# Reading an antibody interface on a PTS EIIA domain

The target is a PTS EIIA type-4 domain-containing protein from Gemmatimonadota, possibly a single domain of it. Its site is an acid-rich surface of helices and loops, and the binder is an antibody Fv.

Target sequence: MTHLKGVVVAHAGLAAAMIAAAEQIAGSDSGLVAVSNVDCDRGTLEEKITVAVGDASAIVFIDMPSGSCLVAAMRRLGERQGVRVVTGVNLAMLVEFIFHRDGEPDEVAEHIAAVGARAVAAR

Starting Fv: VH: QVQLVETGGGLVQPGGSLRLSCEASEIIISSYAMTWVRQAPGKGLEWVSLIYRRGKTQLSDSLKGRFTVSRDNSKNTMNLEMNSLRAGDTAVYYCARNAKISPYLMDVWGQGTTVTVSS VL: AIQLTQSPSSLSASVGDRVTITCQATHDIRNMLNWYQQKPGKAPKLLIYDSTILQTGVPSRFSGSGFGTTFTFTISSLQPEDIATYFCHQYIGSSRIFGPGTKVEIK

Modelled complex:
């Protein structure tokens, strides 16, 4: 059974903190890897993302819907088969990812994006 | 209006083989994940198999090695090849389309085709 | 392996009655549970997904709730066209299991 890798690309320590929270909520290992933009120019960030994904089927989560993290991911992975990019990552998305690692990137990314959007509401 | 039509059902002896086809209209099935579900007479629904958009497949653990799911893009069909058939495989077989927003939802279903395994 | 049970296995009710069906899972499946309707002689139809979300075009008298191991499906006012068997379906991980079904009839 092939397991999806998840790569969370975010500012500062946000990726690692979100992964820790998602693992606590799910009660399990996640298959998520953190990439921070700290001390990165765009080329360095692109390389870190590429290394983190490796040859795997993967979902790359980006903290913001625009900006350097997204640009770096799309430059290296925008056309790559077996990799999908999901922006505006929230904790609901990461928890959902943990339970759907046996699926395929196209289907799982679309599902997770829908889950994340439903998690956002003004109360 | 999207339709799915299953064909290929019939009477077959135990140990025999059968090939079911699901033809779609108004959609290109290679743009969707697709599922087979079966229902034995008077019984509930049983998931059989899934084929993802890029062609990877998943089968029920109890059916691995006997059943194979595939897609023929030139005919816009999904197929289920069933070998080493047993009486317990007697059922109505449905094909279903998995939704784009979640591959875990079967949002369009065919009318089913009946397979009877009997000596 | 995850197993699902449904209760009751069958019920009869009058038009206008509130109908409630329960689905129980042996393991925590979070909200990863759907509800399907199968009218006699017909293919199943998706009504509710991810425990609570109504599929497009499904009447608002249908609703679902639950998280974890216990899920409820409700018809707020039973109509003649709701005669059917109702199945829960879970999809956590690589598992794909339907419940045994609940048959709903009119008195």
């Amino acid at each position: 059974m092939t397991h999806l890798k998840g790569v969370v690309v975010a500012h500062a320590g946000l990726a690692a903190a979100m992964i820790a929270a998602a693992e606590q909520i799910a009660g399990s290992d996640s298959g998520l890897v953190a990439v921070s933009n700290v001390d990165c120019d765009r080329g360095t960030l692109e390389e870190k993302i590429t290394v983190a994904v490796g040859d795997a089927s993967a979902i790359v989560f980006i903290d913001m819907p625009s900006g350097s993290c997204l640009v770096a991911a799309m430059r290296r992975l925008g056309e790559r088969q077996g990799v999908r990019v999901v922006t505006g990552v929230n904790l609901a998305m990461l928890v959902e990812f943990i339970f759907h690692r046996d699926g395929e990137p196209d289907e799982v990314a679309e599902h997770i994006a829908a889950v994340g959007a439903r998690a956002v509401a003004a109360r | 209006q999207v339709q799915l039509v299953e064909t290929g059902g019939g009477l077959v002896q135990p140990g025999g083989s059968l090939r079911l086809s699901c033809e779609a209209s108004e959609i290109i099935i290679s743009s969707y994940a697709m599922t087979w579900v079966r229902q034995a007479p008077g019984k509930g629904l049983e998931w059989v198999s899934l084929i993802y958009r890029r062609g990877k497949t998943q089968l029920s653990d109890s059916l691995k090695g006997r059943f194979t799911v595939s897609r023929d893009n030139s005919k816009n069909t999904m197929n289920l090849e069933m070998n080493s058939l047993r009486a317990g495989d007697t059922a109505v077989y449905y094909c279903a389309r998995n939704a784009k927003i979640s591959p875990y939802l079967m949002d369009v279903w065919g009318q089913g085709t009946t397979v009877t395994v009997s000596s | 392996a995850i197993q699902l049970t449904q209760s009751p296995s069958s019920l009869s009710a009058s038009v206008g009655d509130r109908v409630t069906i329960t689905c129980q899972a042996t393991h925590d499946i979070r909200n990863m549970l759907n509800w399907y309707q199968q009218k006699p002689g017909k293919a199943p139809k998706l009504l509710i997904y991810d425990s609570t979300i109504l599929q497009t075009g499904v009447p608002s008298r249908f609703s679902g709730s639950g998280f974890g191991t216990t899920f409820t499906f409700t018809i707020s006012s039973l109509q003649p066209e709701d005669i059917a068997t109702y199945f829960c379906h879970q999809y956590i991980g690589s598992s794909r299991i339907f419940g045994p079904g609940t048959k709903v009839e009119i008195k």

Every structure and outcome here is computed, and none is measured. Antibody residues carry HC or LC, for heavy or light chain, and unprefixed residues are the target's. Numbering is sequential along each chain.

At the start, CDR-H2 faces acidic E104, D106, E107 and E110, while CDR-H3 lies against H100 and H111. The light chain covers F99 and H100 and reaches R118.

## CDR-H2 and the acidic patch

Would HC Y52K with HC S102D disrupt binding?

Result: Yes, binding is predicted to be severely disrupted. HC Y52 rests against E104 and E107, and HC S102 hydrogen-bonds to H111. The mutant has no reliable pose, so its contacts cannot tell us which replacement is responsible.

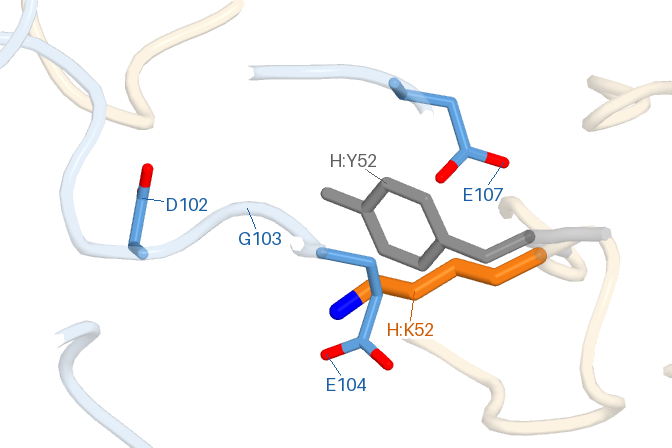
HC Y52K is overlaid on the earlier pose near D102, G103, E104 and E107, with the old side chain gray, the new one orange and target residues blue. Each close-up shows one of several predicted models, with close polar atoms joined by dashes; the description keeps to bonds found in a majority of the models.

Can we order HC Y52W with HC I101L without worrying about losing binding?

Result: No, predicted binding drops sharply. Tryptophan adds contact with G103, and the HC L101 backbone hydrogen-bonds to H111. However, HC R53 lets go of D106, and HC K56 loses its salt bridge to E104. The larger ring may displace its neighbours.

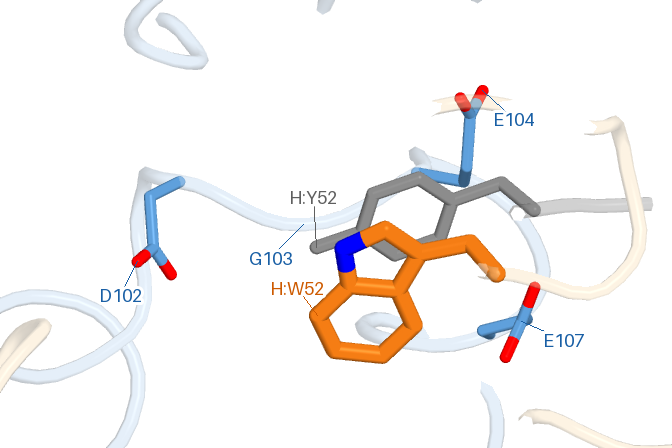
HC Y52W is shown with D102, G103, E104 and E107.

How does predicted affinity change with HC R54H?

Result: It falls steeply. Arginine's salt bridge to D106 gives way to a hydrogen bond and packing. Histidine is shorter and mostly neutral, so this lone replacement suggests that charge or reach matters here.

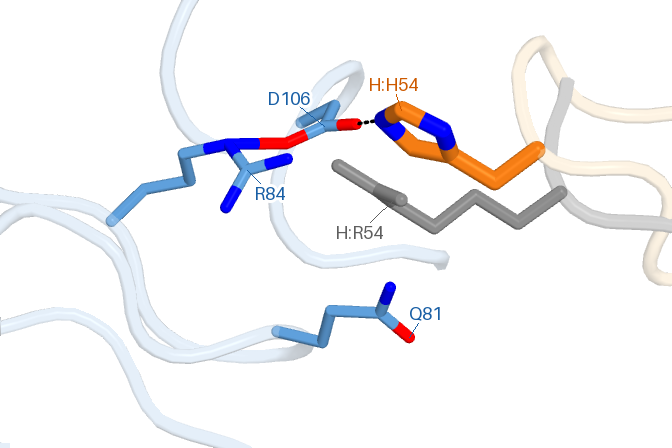
HC R54H is shown with Q81, R84 and D106.

## CDR-L1 and the surrounding loops

Would LC M32Y disrupt binding?

Result: No, it enhances predicted binding, and this mutant becomes the running best. Tyrosine keeps methionine's contacts with F99 and H100 and also hydrogen-bonds to E96. A ring tipped with a hydroxyl plausibly suits this aromatic patch with an acidic edge.

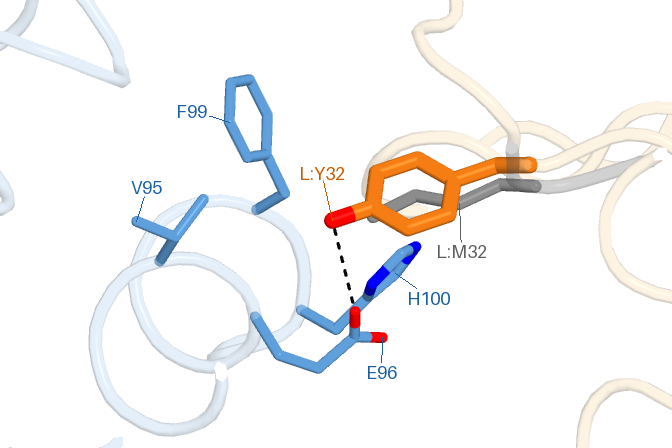
LC M32Y is shown with V95, E96, F99 and H100.

Can we order HC Y52F with LC Y32V and expect to keep binding?

Result: No, predicted binding is far weaker. Phenylalanine still lies against E104 and E107, but valine touches only H100, giving up E96 and F99. That shortfall is the likelier cause, although the missing HC Y52 hydroxyl could contribute.

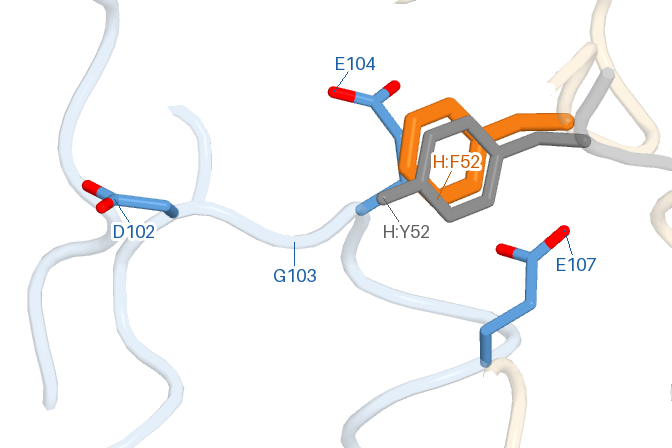
HC Y52F is shown with D102, G103, E104 and E107.

What happens to predicted affinity with LC R30Y and LC I92P?

Result: It falls far below the running best. Both original residues lean on F99, and the mutant cannot be placed with confidence. Proline may distort CDR-L3, but its effect is not isolated.

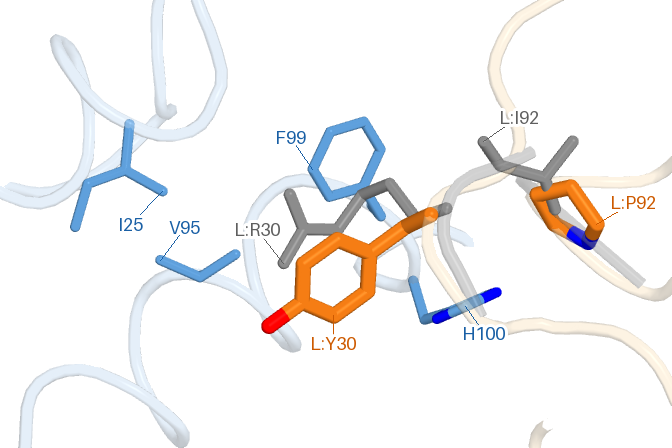
LC R30Y and LC I92P are overlaid on the earlier pose near I25, V95, F99 and H100.

## The heavy chain along the helix

Would HC A33G with HC S102I disrupt binding?

Result: Yes, modelled binding suffers greatly. In CDR-H1, glycine loses alanine's glancing contact with E107. Isoleucine still meets H111 but cannot make serine's hydrogen bond. HC R53 also leaves D106 and HC P103 leaves E107, suggesting a wider shift of the loops.

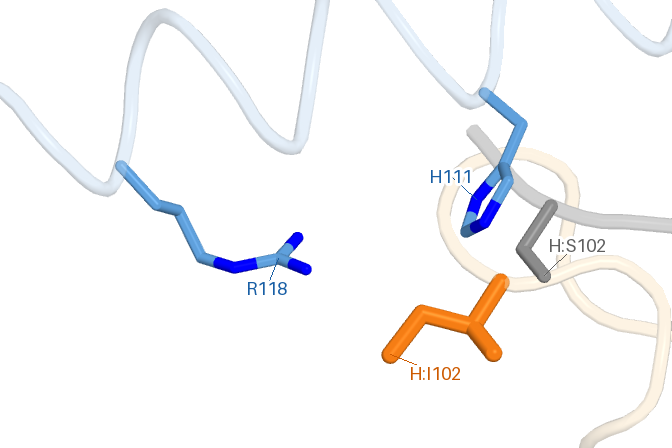
HC S102I is shown with H111 and R118.

Can we order HC R53N with HC K100R without fear of losing binding?

Result: Yes, binding is predicted to improve, and both replacements join the running best. Asparagine hydrogen-bonds to D106 and keeps the backbone bond to E107, but gives up salt bridges to E107 and E110. HC R100 now pairs with E110, which lysine only grazed. The loops may share the acids more comfortably this way, even though HC S102 loses its hydrogen bond to H111.

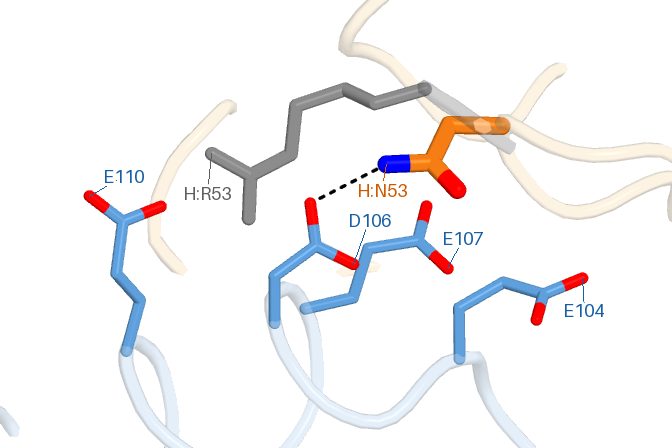
HC R53N is shown with E104, D106, E107 and E110.

How does predicted affinity respond to HC R54L with HC Y104F?

Result: It falls sharply. HC R54 pairs with D106, despite sitting near positive R84, and HC Y104 rests on H100. No dependable pose emerges. Losing the arginine would fit the result for HC R54H, though the tyrosine hydroxyl goes too.

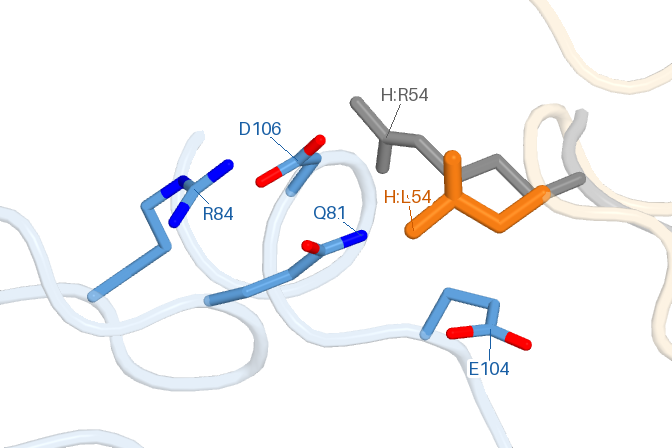
HC R54L is shown with Q81, R84, E104 and D106.

Would HC R100Y disrupt binding?

Result: Yes, a large loss is predicted. Tyrosine cannot reproduce arginine's salt bridge to E110, and the mutant's placement is uncertain. With nothing else changed, we can infer that this position favors a positive side chain over a bulky ring.

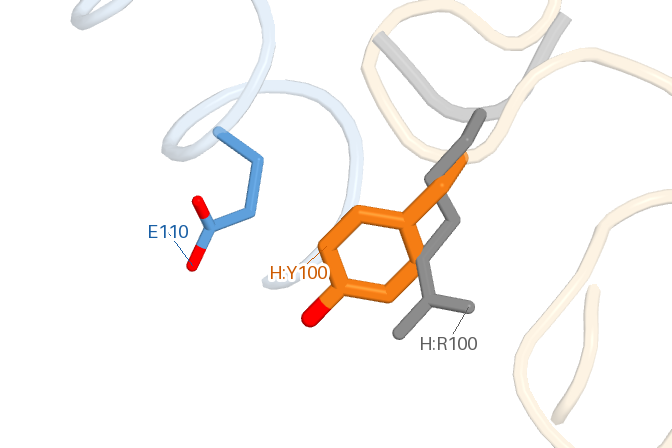
HC R100Y is shown with E110.

Can we order HC N53R with LC R30W without sacrificing binding?

Result: No, predicted binding drops. Arginine regains its salt bridges to E107 and E110, and tryptophan extends the F99 contact to I25, A26 and V95. Meanwhile, HC A33 loses its backbone bond to E107 and HC Y52 leaves D102. With so much gained, the contacts do not readily explain the decline.

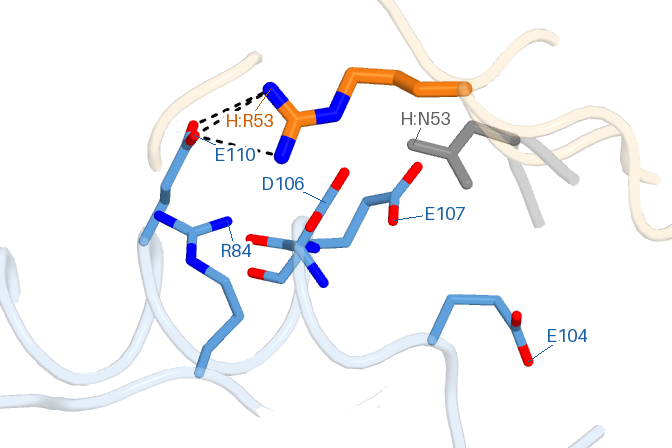
HC N53R is shown with R84, E104, D106, E107 and E110.

## Around CDR-L3 and CDR-H3

What do LC Y32T and LC I92T do to predicted affinity?

Result: It falls heavily. Both original side chains touch F99, and the tyrosine also engages E96 and H100. There is no trustworthy pose to inspect, but small, polar threonines probably cover this patch poorly.

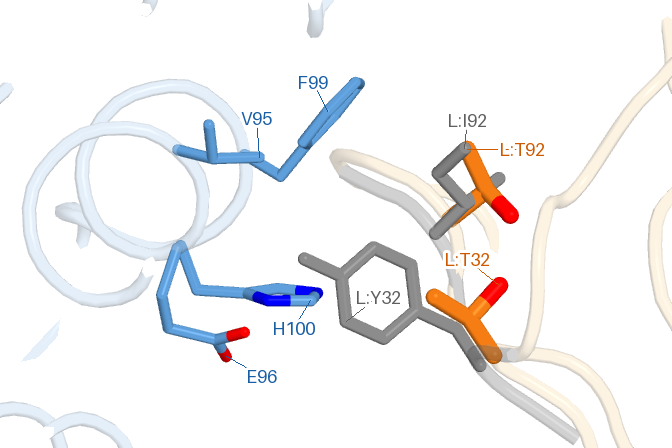
LC Y32T and LC I92T are overlaid on the earlier pose near V95, E96, F99 and H100.

Would HC Y104H with LC S94N disrupt binding?

Result: Yes, predicted binding is much poorer. HC Y104 sits against H100, whereas LC S94 only brushes D102. That makes the lost tyrosine the stronger suspect, but the mutant's pose is too uncertain to confirm it.

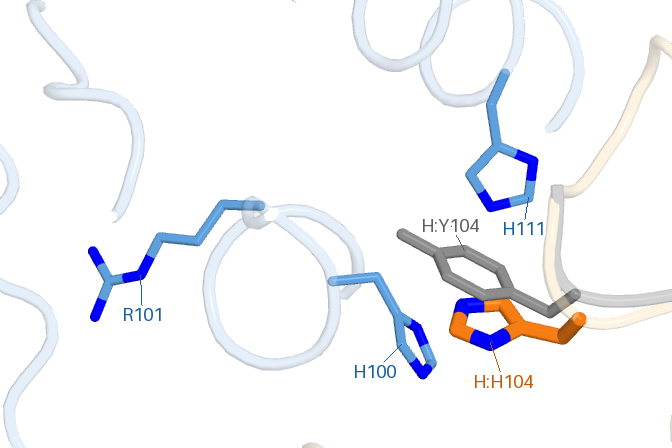
HC Y104H is overlaid on the earlier pose near H100, R101 and H111.

Can we order HC I101F with LC G93N without putting binding at risk?

Result: No, we expect a steep drop. The original residues hydrogen-bond through their backbones, HC I101 to H111 and LC G93 to H100. Larger side chains might upset those loop shapes, though no convincing pose is available to show it.

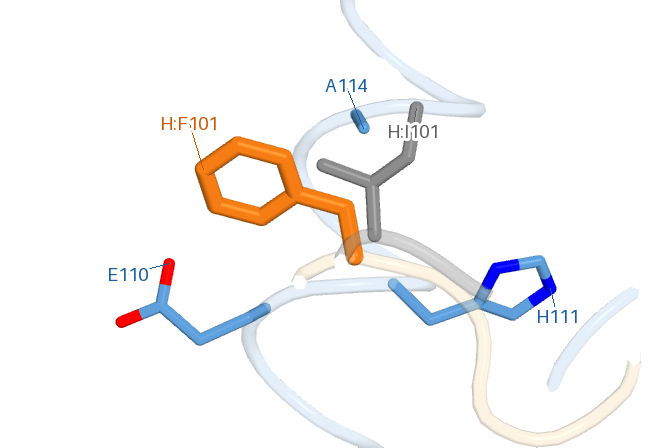
HC I101F is shown with E110, H111 and A114.

How does predicted affinity change with HC I101P and LC S94R?

Result: It rises, and both replacements are kept. Proline trades the backbone bond to H111 for packing against E110 and A114, and may stiffen CDR-H3. Where serine scarcely reached D102, arginine forms a salt bridge and also hydrogen-bonds to the M1 backbone. Either replacement, or both, could supply the gain.

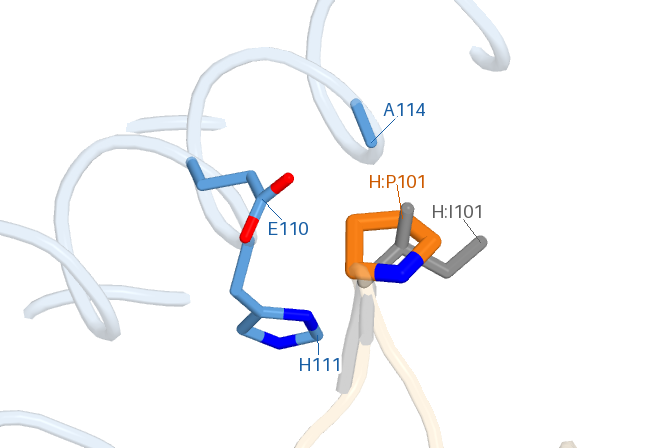
HC I101P is shown with E110, H111 and A114.

## The whole interface

The overall best carries HC R53N, HC K100R, HC I101P, LC M32Y and LC S94R. Its predicted binding is far better than the starting design's, and its interface is modelled with confidence.

Final Fv: VH: QVQLVETGGGLVQPGGSLRLSCEASEIIISSYAMTWVRQAPGKGLEWVSLIYNRGKTQLSDSLKGRFTVSRDNSKNTMNLEMNSLRAGDTAVYYCARNARPSPYLMDVWGQGTTVTVSS VL: AIQLTQSPSSLSASVGDRVTITCQATHDIRNYLNWYQQKPGKAPKLLIYDSTILQTGVPSRFSGSGFGTTFTFTISSLQPEDIATYFCHQYIGRSRIFGPGTKVEIK

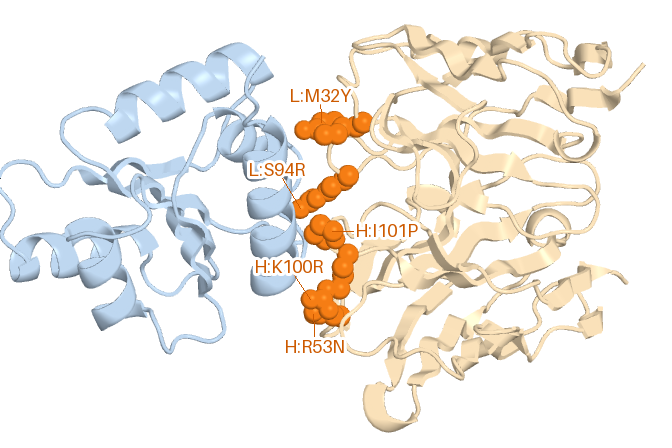
The final complex is shown with the target pale blue, the binder pale orange and side chains that differ from the start as orange spheres.

So what does this target want? The predictions favor arginines placed against particular acids: HC R54 at D106, HC R100 at E110 and LC R94 at D102. Single replacements support the first two, while the third is only seen alongside HC P101, which packs against the helix. Charge is not needed everywhere, since neutral HC N53 serves well in company with HC R100.

Around F99 and H100, the predictions favor aromatic and hydrophobic cover, most clearly LC Y32 with its bond to E96. They also favor keeping LC I92 and HC Y104 there, and HC Y52 against E107, although that evidence comes from paired replacements.

They argue against removing the arginines at HC 54 and HC 100, shrinking the side chains over F99, and adding bulk merely to collect contacts.